# Shaping a nanobody against Turicimonas flavodoxin

A glutamate near the end of a helix sits at the center of this site on flavodoxin from Turicimonas. A short loop follows it, and a second helix lies alongside. All structures and binding outcomes described here are computed, not measured.

Target sequence: MKVLVAYSSITGNTEKIGKTIAEAIPNSECVKLPTDKKAEDYDLVFCGFWCDKGVPDNNWKQFYESTGTVPVAVFGTLGGDPHNEGGMRFLQKVKNEIHKSSLLDLRLWQGKVDPKIIEIMTRMSGKPMTEERRLRLEEANKHPDSKDLREAAQWAFEIFKSRQA

Starting nanobody: QVQLVESGGGSVQAGGSLRLSCAASGVTSRLTNMGWFRQAPGKQREFVAAILLPLGLTYYADSVKGRFTITRDNAKNTMYLQMDSLKPEDTAVYYCNARSWIAEYNLKSYWGQGTQVTVSS

Here is the predicted structure of the unmutated complex.
Amino acid sequence: MKVLVAYSSITGNTEKIGKTIAEAIPNSECVKLPTDKKAEDYDLVFCGFWCDKGVPDNNWKQFYESTGTVPVAVFGTLGGDPHNEGGMRFLQKVKNEIHKSSLLDLRLWQGKVDPKIIEIMTRMSGKPMTEERRLRLEEANKHPDSKDLREAAQWAFEIFKSRQA
Amino acid sequence: QVQLVESGGGSVQAGGSLRLSCAASGVTSRLTNMGWFRQAPGKQREFVAAILLPLGLTYYADSVKGRFTITRDNAKNTMYLQMDSLKPEDTAVYYCNARSWIAEYNLKSYWGQGTQVTVSS
Repeated sequence: MKVLVAYSSITGNTEKIGKTIAEAIPNSECVKLPTDKKAEDYDLVFCGFWCDKGVPDNNWKQFYESTGTVPVAVFGTLGGDPHNEGGMRFLQKVKNEIHKSSLLDLRLWQGKVDPKIIEIMTRMSGKPMTEERRLRLEEANKHPDSKDLREAAQWAFEIFKSRQA
Repeated sequence: QVQLVESGGGSVQAGGSLRLSCAASGVTSRLTNMGWFRQAPGKQREFVAAILLPLGLTYYADSVKGRFTITRDNAKNTMYLQMDSLKPEDTAVYYCNARSWIAEYNLKSYWGQGTQVTVSS
């Protein structure tokens, strides 16, 4: 079985996840988007996006649209917690927009947020940067962490195994 | 240039055990994973087991899970496959595989020449 892992990344968040997925899949190939590789040459594709202003990035979108009927699993990173209300709403919105019969699954992981963006968000919220808040943001900004990478590896291997049997 | 050398193959009776070794040499970049594939006569090469080195995760084909155990000696760049409760259907040439990032996103595969395992009833 021929597997491609294709990811779009600017700050390295989606790259960490994508490389971990490629390592977890026996005999996979890995590329950064954009690419000359064609999804039709593979039996299974993993493709990953980063969030550009609240939506999946354009490089990923162009590649995803080119996947046709090839079985595809989608992963992505976002700055917020994917399991809170906003993250779950975002996940459902993307699921609805990208749905097709060859889509196997969609998973999201939290990624590191640029300190400049955190500073802007702090000013817009009107809330002071307390030490408690700074420590929470610092902890949250360790993602993708080793637990995230283990989850991504396990998720990807289970999809791969299900396609073999 | 990375080279993989398998050893430990041979003939055993059904229910027996063998331990395969794969030694990696010429490694200039850290290996990301190592694993075993096998090919029986007239069949396609199939995945057997792998270890994902950064995270320590191990993966097994369903046909060998519970009977085979993959381990690694990081200091020696050597991987082992302990094969217990061997069955005639485990008869195959076993190939060692390792992968390494050569560039930012070029994940290169290396293969050994294989070692024969024969399990008789």

Numbering runs sequentially along each chain rather than by an antibody scheme. Mutations are always in the binder, and each mutant is built from and compared with the reference, the best design so far.

## CDR3 and the loop after the helix

Think of R99S as a large downgrade to predicted binding. In CDR3, R99 hydrogen-bonds to the backbone of target A22, E23, I25 and S28, and to the S28 side chain. The much shorter serine only grazes target N27, and new contacts with that residue from binder S109 and W111 apparently cannot compensate.

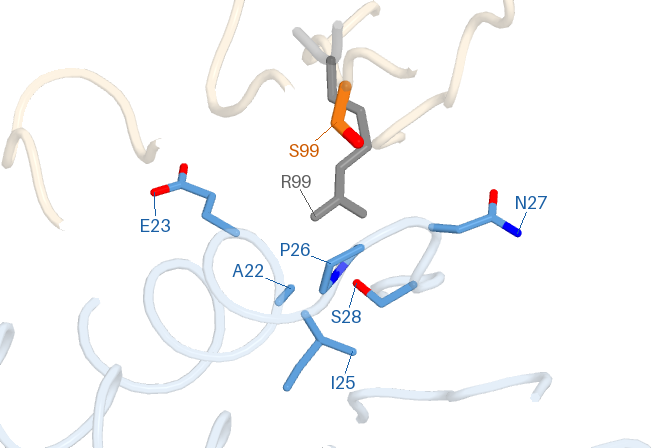
R99S beside target A22, E23 and I25 to S28, with the old side chain gray, the new one orange and target residues blue. Each close-up shows one of several predicted models, with close polar atoms joined by dashes; the description keeps to bonds found in a majority of the models.

As a result of R99N, predicted affinity drops sharply. Asparagine keeps the backbone hydrogen bond to target I25 but loses the others. A small polar group seems a poor substitute for arginine's reach and charge.

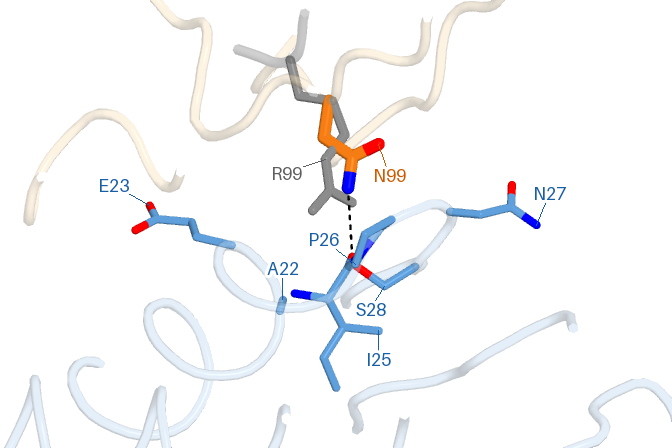
R99N beside target A22, E23 and I25 to S28.

## The central glutamate and its flanks

When N33V+Y105T is applied, binding is expected to strengthen, and this mutant becomes the reference. In CDR1, V33 packs against the central glutamate, target E23, where asparagine bonded to the backbone. Binder T32 gains a hydrogen bond to that glutamate, while R99 loses its own.

In CDR3, Y105 rests on target K32, whereas the smaller threonine also meets strand residues Y7 and V31. Both new side chains may fit more snugly, but neither can be credited alone.

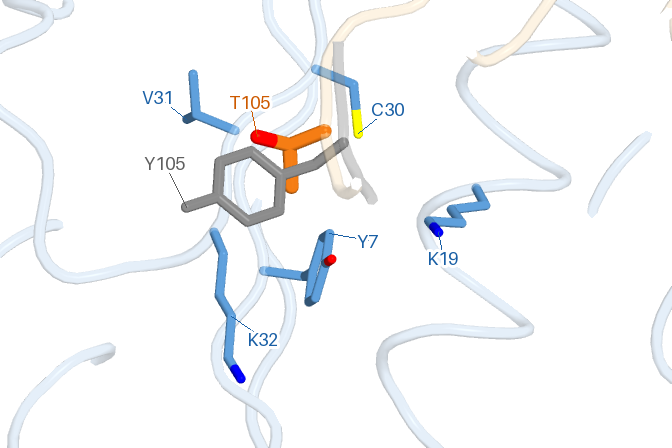
Y105T with target Y7, K19, C30, V31 and K32.

L55I+Y59V+E104W on the binder leaves predicted binding about level with the reference, which stays. The pose shifts: in CDR2, I55 gives up target L149 and R150, while V59 keeps target F157 and trades A153 and Q154 for F160, K161 and Q164. In CDR3, W104 packs against target K19 and removes a negative charge near target E15. Gains and losses may cancel.

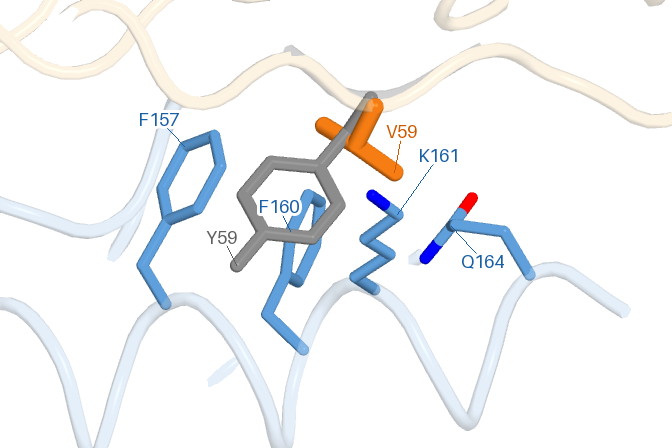
Y59V with target F157, F160, K161 and Q164, the old binder overlaid on the new pose.

Think of R99K as roughly neutral for predicted binding, so arginine is retained. Lysine loses the hydrogen bonds and only brushes target I25, P26 and N27, which suggests those bonds are not the whole story. A long, positive side chain may be what matters, since backbone carbonyls at the end of a helix attract positive charge.

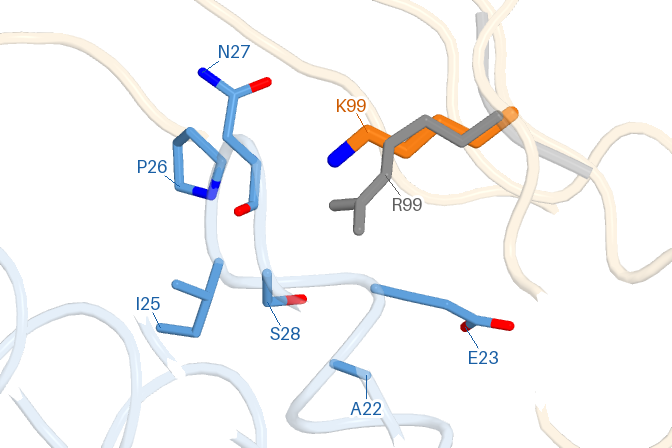
R99K beside target A22, E23 and I25 to S28.

As a result of V33Y, modelled affinity decreases. Valine sits against target E23, but tyrosine only skims E23 and P26, and binder T32, W101 and T105 each lose some contact. The ring is probably too bulky here.

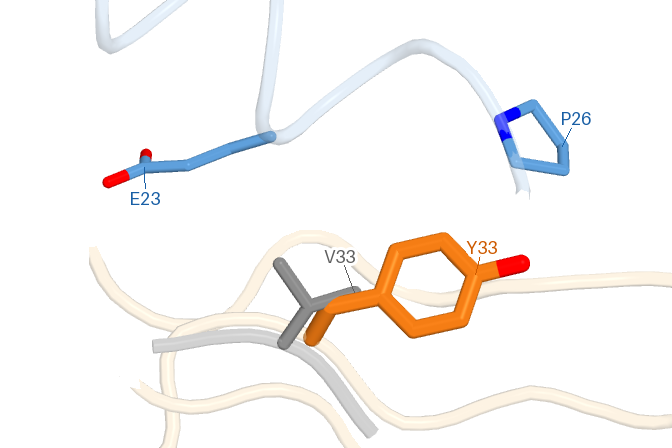
V33Y with target E23 and P26.

With W101Y applied, the hold on the target is predicted to weaken. This CDR3 tryptophan covers target K19, A22, E23 and C30 and hydrogen-bonds to E23. Tyrosine bonds to the K19 backbone instead and leaves A22 uncovered, so the broader indole appears to suit this surface better.

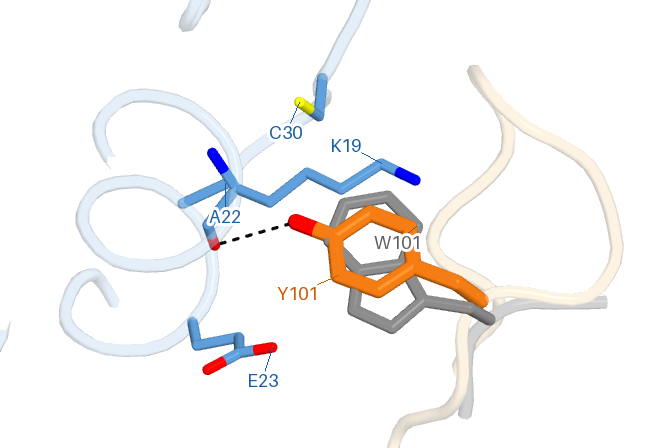
W101Y with target K19, A22, E23 and C30.

R99I puts predicted binding far below the reference. No reliable pose emerges, so new contacts cannot be read. Isoleucine has neither a charge nor a side-chain hydrogen-bond donor to offer the target backbone, a plausible cause.

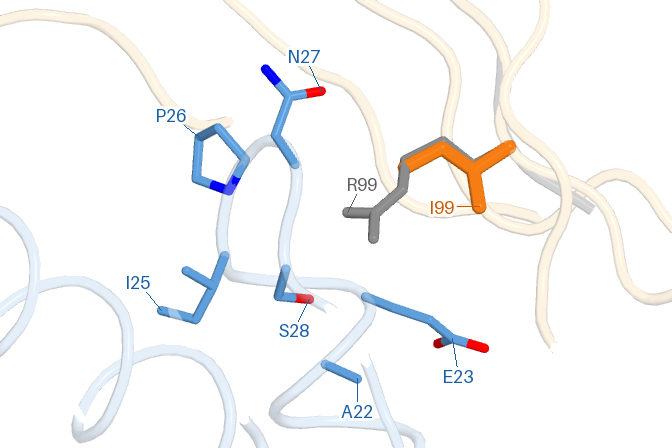
R99I overlaid on the earlier pose, with target A22, E23 and I25 to S28.

Think of V33F as a downgrade to modelled binding. Phenylalanine leans on target P26 instead of E23, and binder T32, Y59 and T105 lose contacts. Since tyrosine also does worse, ring size is a likelier problem than its hydroxyl.

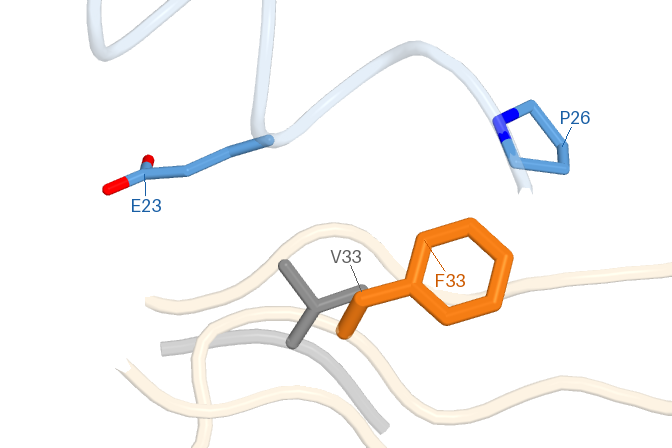
V33F with target E23 and P26.

As a result of R99A+W101E+L107T, predicted affinity falls steeply, and the binder cannot be placed with confidence. In the reference, these CDR3 residues surround target A22 and its neighbors. The mutant removes a positive charge and much nonpolar surface, and may put an acid beside target E23, but these effects cannot be separated.

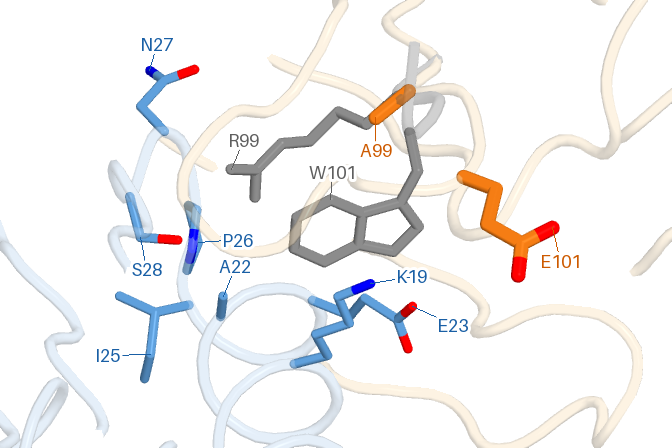
W101E and R99A overlaid on the earlier pose, with target K19, A22, E23 and I25 to S28.

## CDR2 and CDR3 across both helices

When L57N+L107I+S109G is applied, binding is expected to weaken greatly. Binder L57 rests against target R150, and binder L107 against target A22 and E23; their replacements make only glancing contact. G109 loses serine's light touch on target N27. Looser packing on both helices may be responsible, perhaps along with glycine's flexibility.

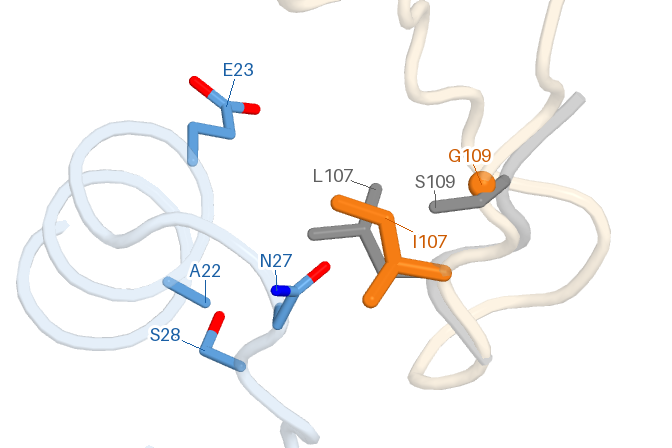
L107I and S109G with target A22, E23, N27 and S28.

Y59W+W101Y+S109L sends computed binding far below the reference, with no trustworthy pose. The original residues meet the target's second helix, first helix and N27, respectively. W101Y is unfavorable alone, and extra bulk at the other positions may add to the cost.

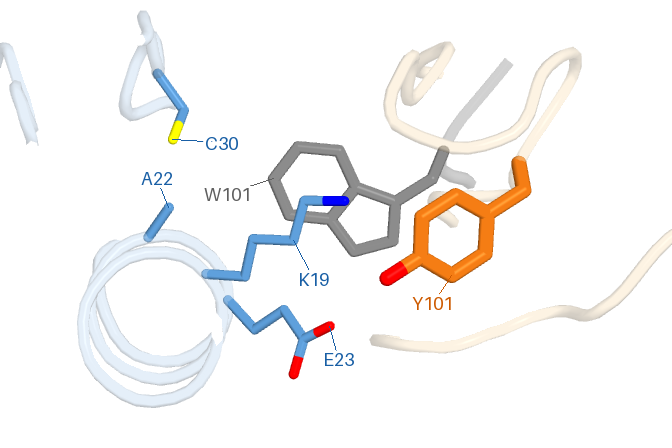
W101Y overlaid on the earlier pose, with target K19, A22, E23 and C30.

Think of L55K as a major predicted downgrade. Leucine nestles against target L149 and R150, whereas lysine finds no lasting contact. Its positive charge is probably unwelcome beside a nonpolar side chain and an arginine.

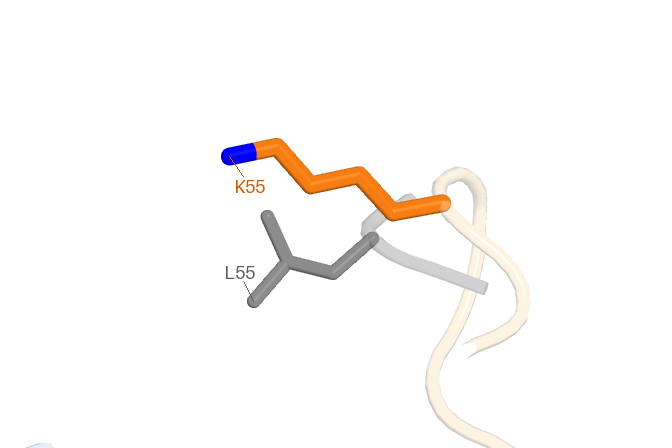
L55K with the old binder overlaid on the new pose and no target residue near enough to draw.

After L55F+L57D, predicted affinity roughly holds, and the reference is unchanged. F55 keeps leucine's contacts with target L149 and R150 and adds S146. D57 still lies against target R150 and now forms a salt bridge with it. The cost of stripping water from aspartate may offset these additions.

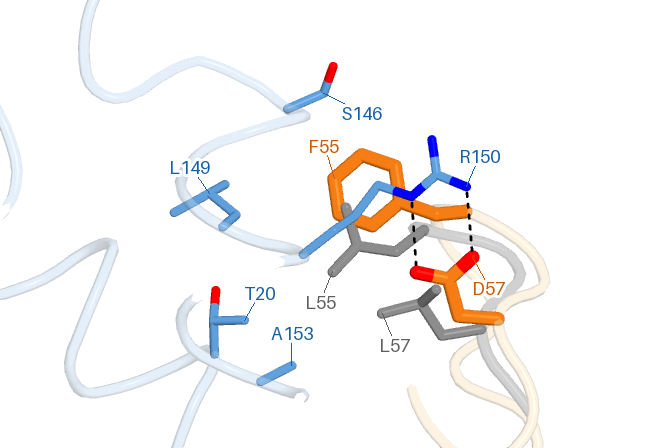
L55F+L57D with target T20, S146, L149, R150 and A153.

## The rim of the interface

When P54E is applied, binding is predicted to strengthen, making this the new reference. Neither residue at this CDR2 position touches the target consistently, and binder T32 loses its hydrogen bond to target E23. The contacts do not explain the gain.

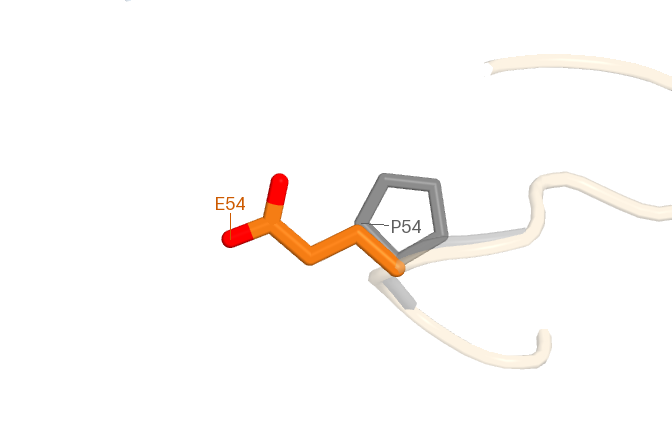
P54E, with no target residue near enough to draw.

T32K+Y59L+N106D lifts predicted binding above the reference and is carried forward. Binder K32 packs against target E23, which threonine only grazed, and their opposite charges may help, although no salt bridge appears. L59 keeps tyrosine's contacts with target A24 and F157 but drops A153. Binder position 106 has no stable contact before or after. The gain belongs to the combination.

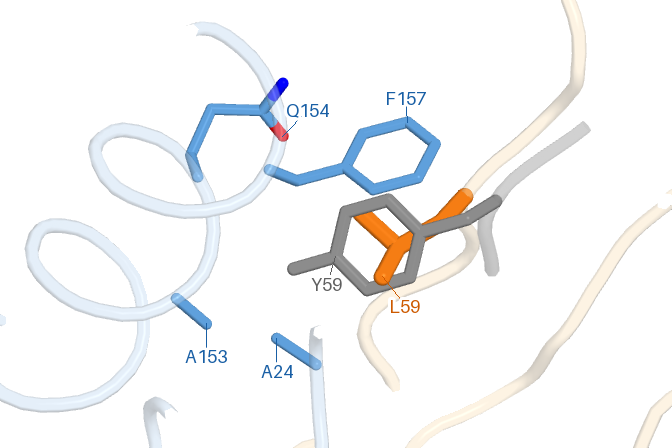
Y59L with target A24, A153, Q154 and F157.

Think of L55R+R99S as a severe downgrade to predicted binding, leaving no dependable pose. It replaces the leucine lying on target S146, L149 and R150 and the arginine bonded to the backbone of target A22, I25 and S28. The result agrees with those for R99S and L55K, though each mutation's share is unknown.

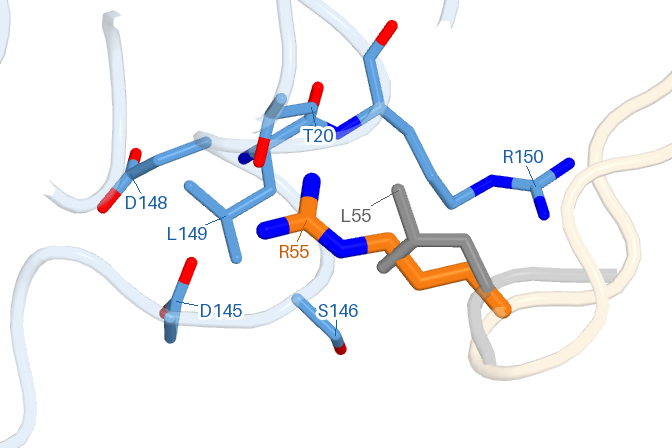
L55R overlaid on the earlier pose, with target T20, D145, S146, D148, L149 and R150.

## The whole interface

The best design carries T32K+N33V+P54E+Y59L+Y105T+N106D. It is predicted to bind far better than the starting nanobody, with a confidently modelled interface.

Final sequence: QVQLVESGGGSVQAGGSLRLSCAASGVTSRLKVMGWFRQAPGKQREFVAAILLELGLTLYADSVKGRFTITRDNAKNTMYLQMDSLKPEDTAVYYCNARSWIAETDLKSYWGQGTQVTVSS

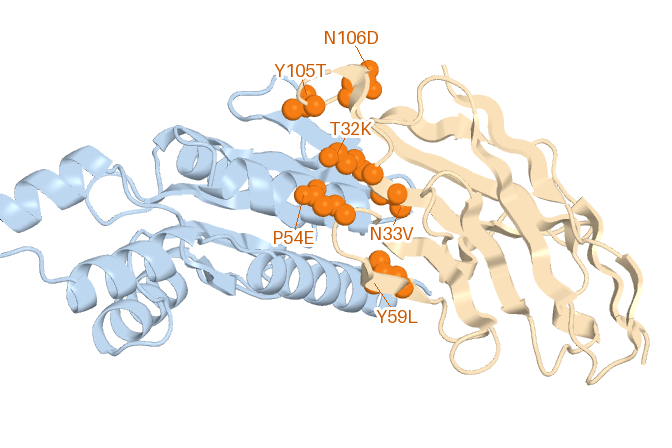
The final complex, with the target pale blue, the binder pale orange and side chains that differ from the start as orange spheres.

Around target E23, the predictions favor a long, positive side chain at binder position 99, tryptophan at 101 and a compact residue such as valine at 33. Along the second helix, they favor a nonpolar residue at binder position 55 and accept leucine or tyrosine at 59. The best design also keeps leucines at 57 and 107, framework F37 and F47 against target P26, and a salt bridge from binder D62 to target K161. Binder K32, T105 and D106 are supported only in combinations, while E54 helps for reasons unknown.

The predictions argue against shorter, uncharged residues at binder position 99, aromatic rings at 33, tyrosine at 101 and positive charge at 55, beside target R150.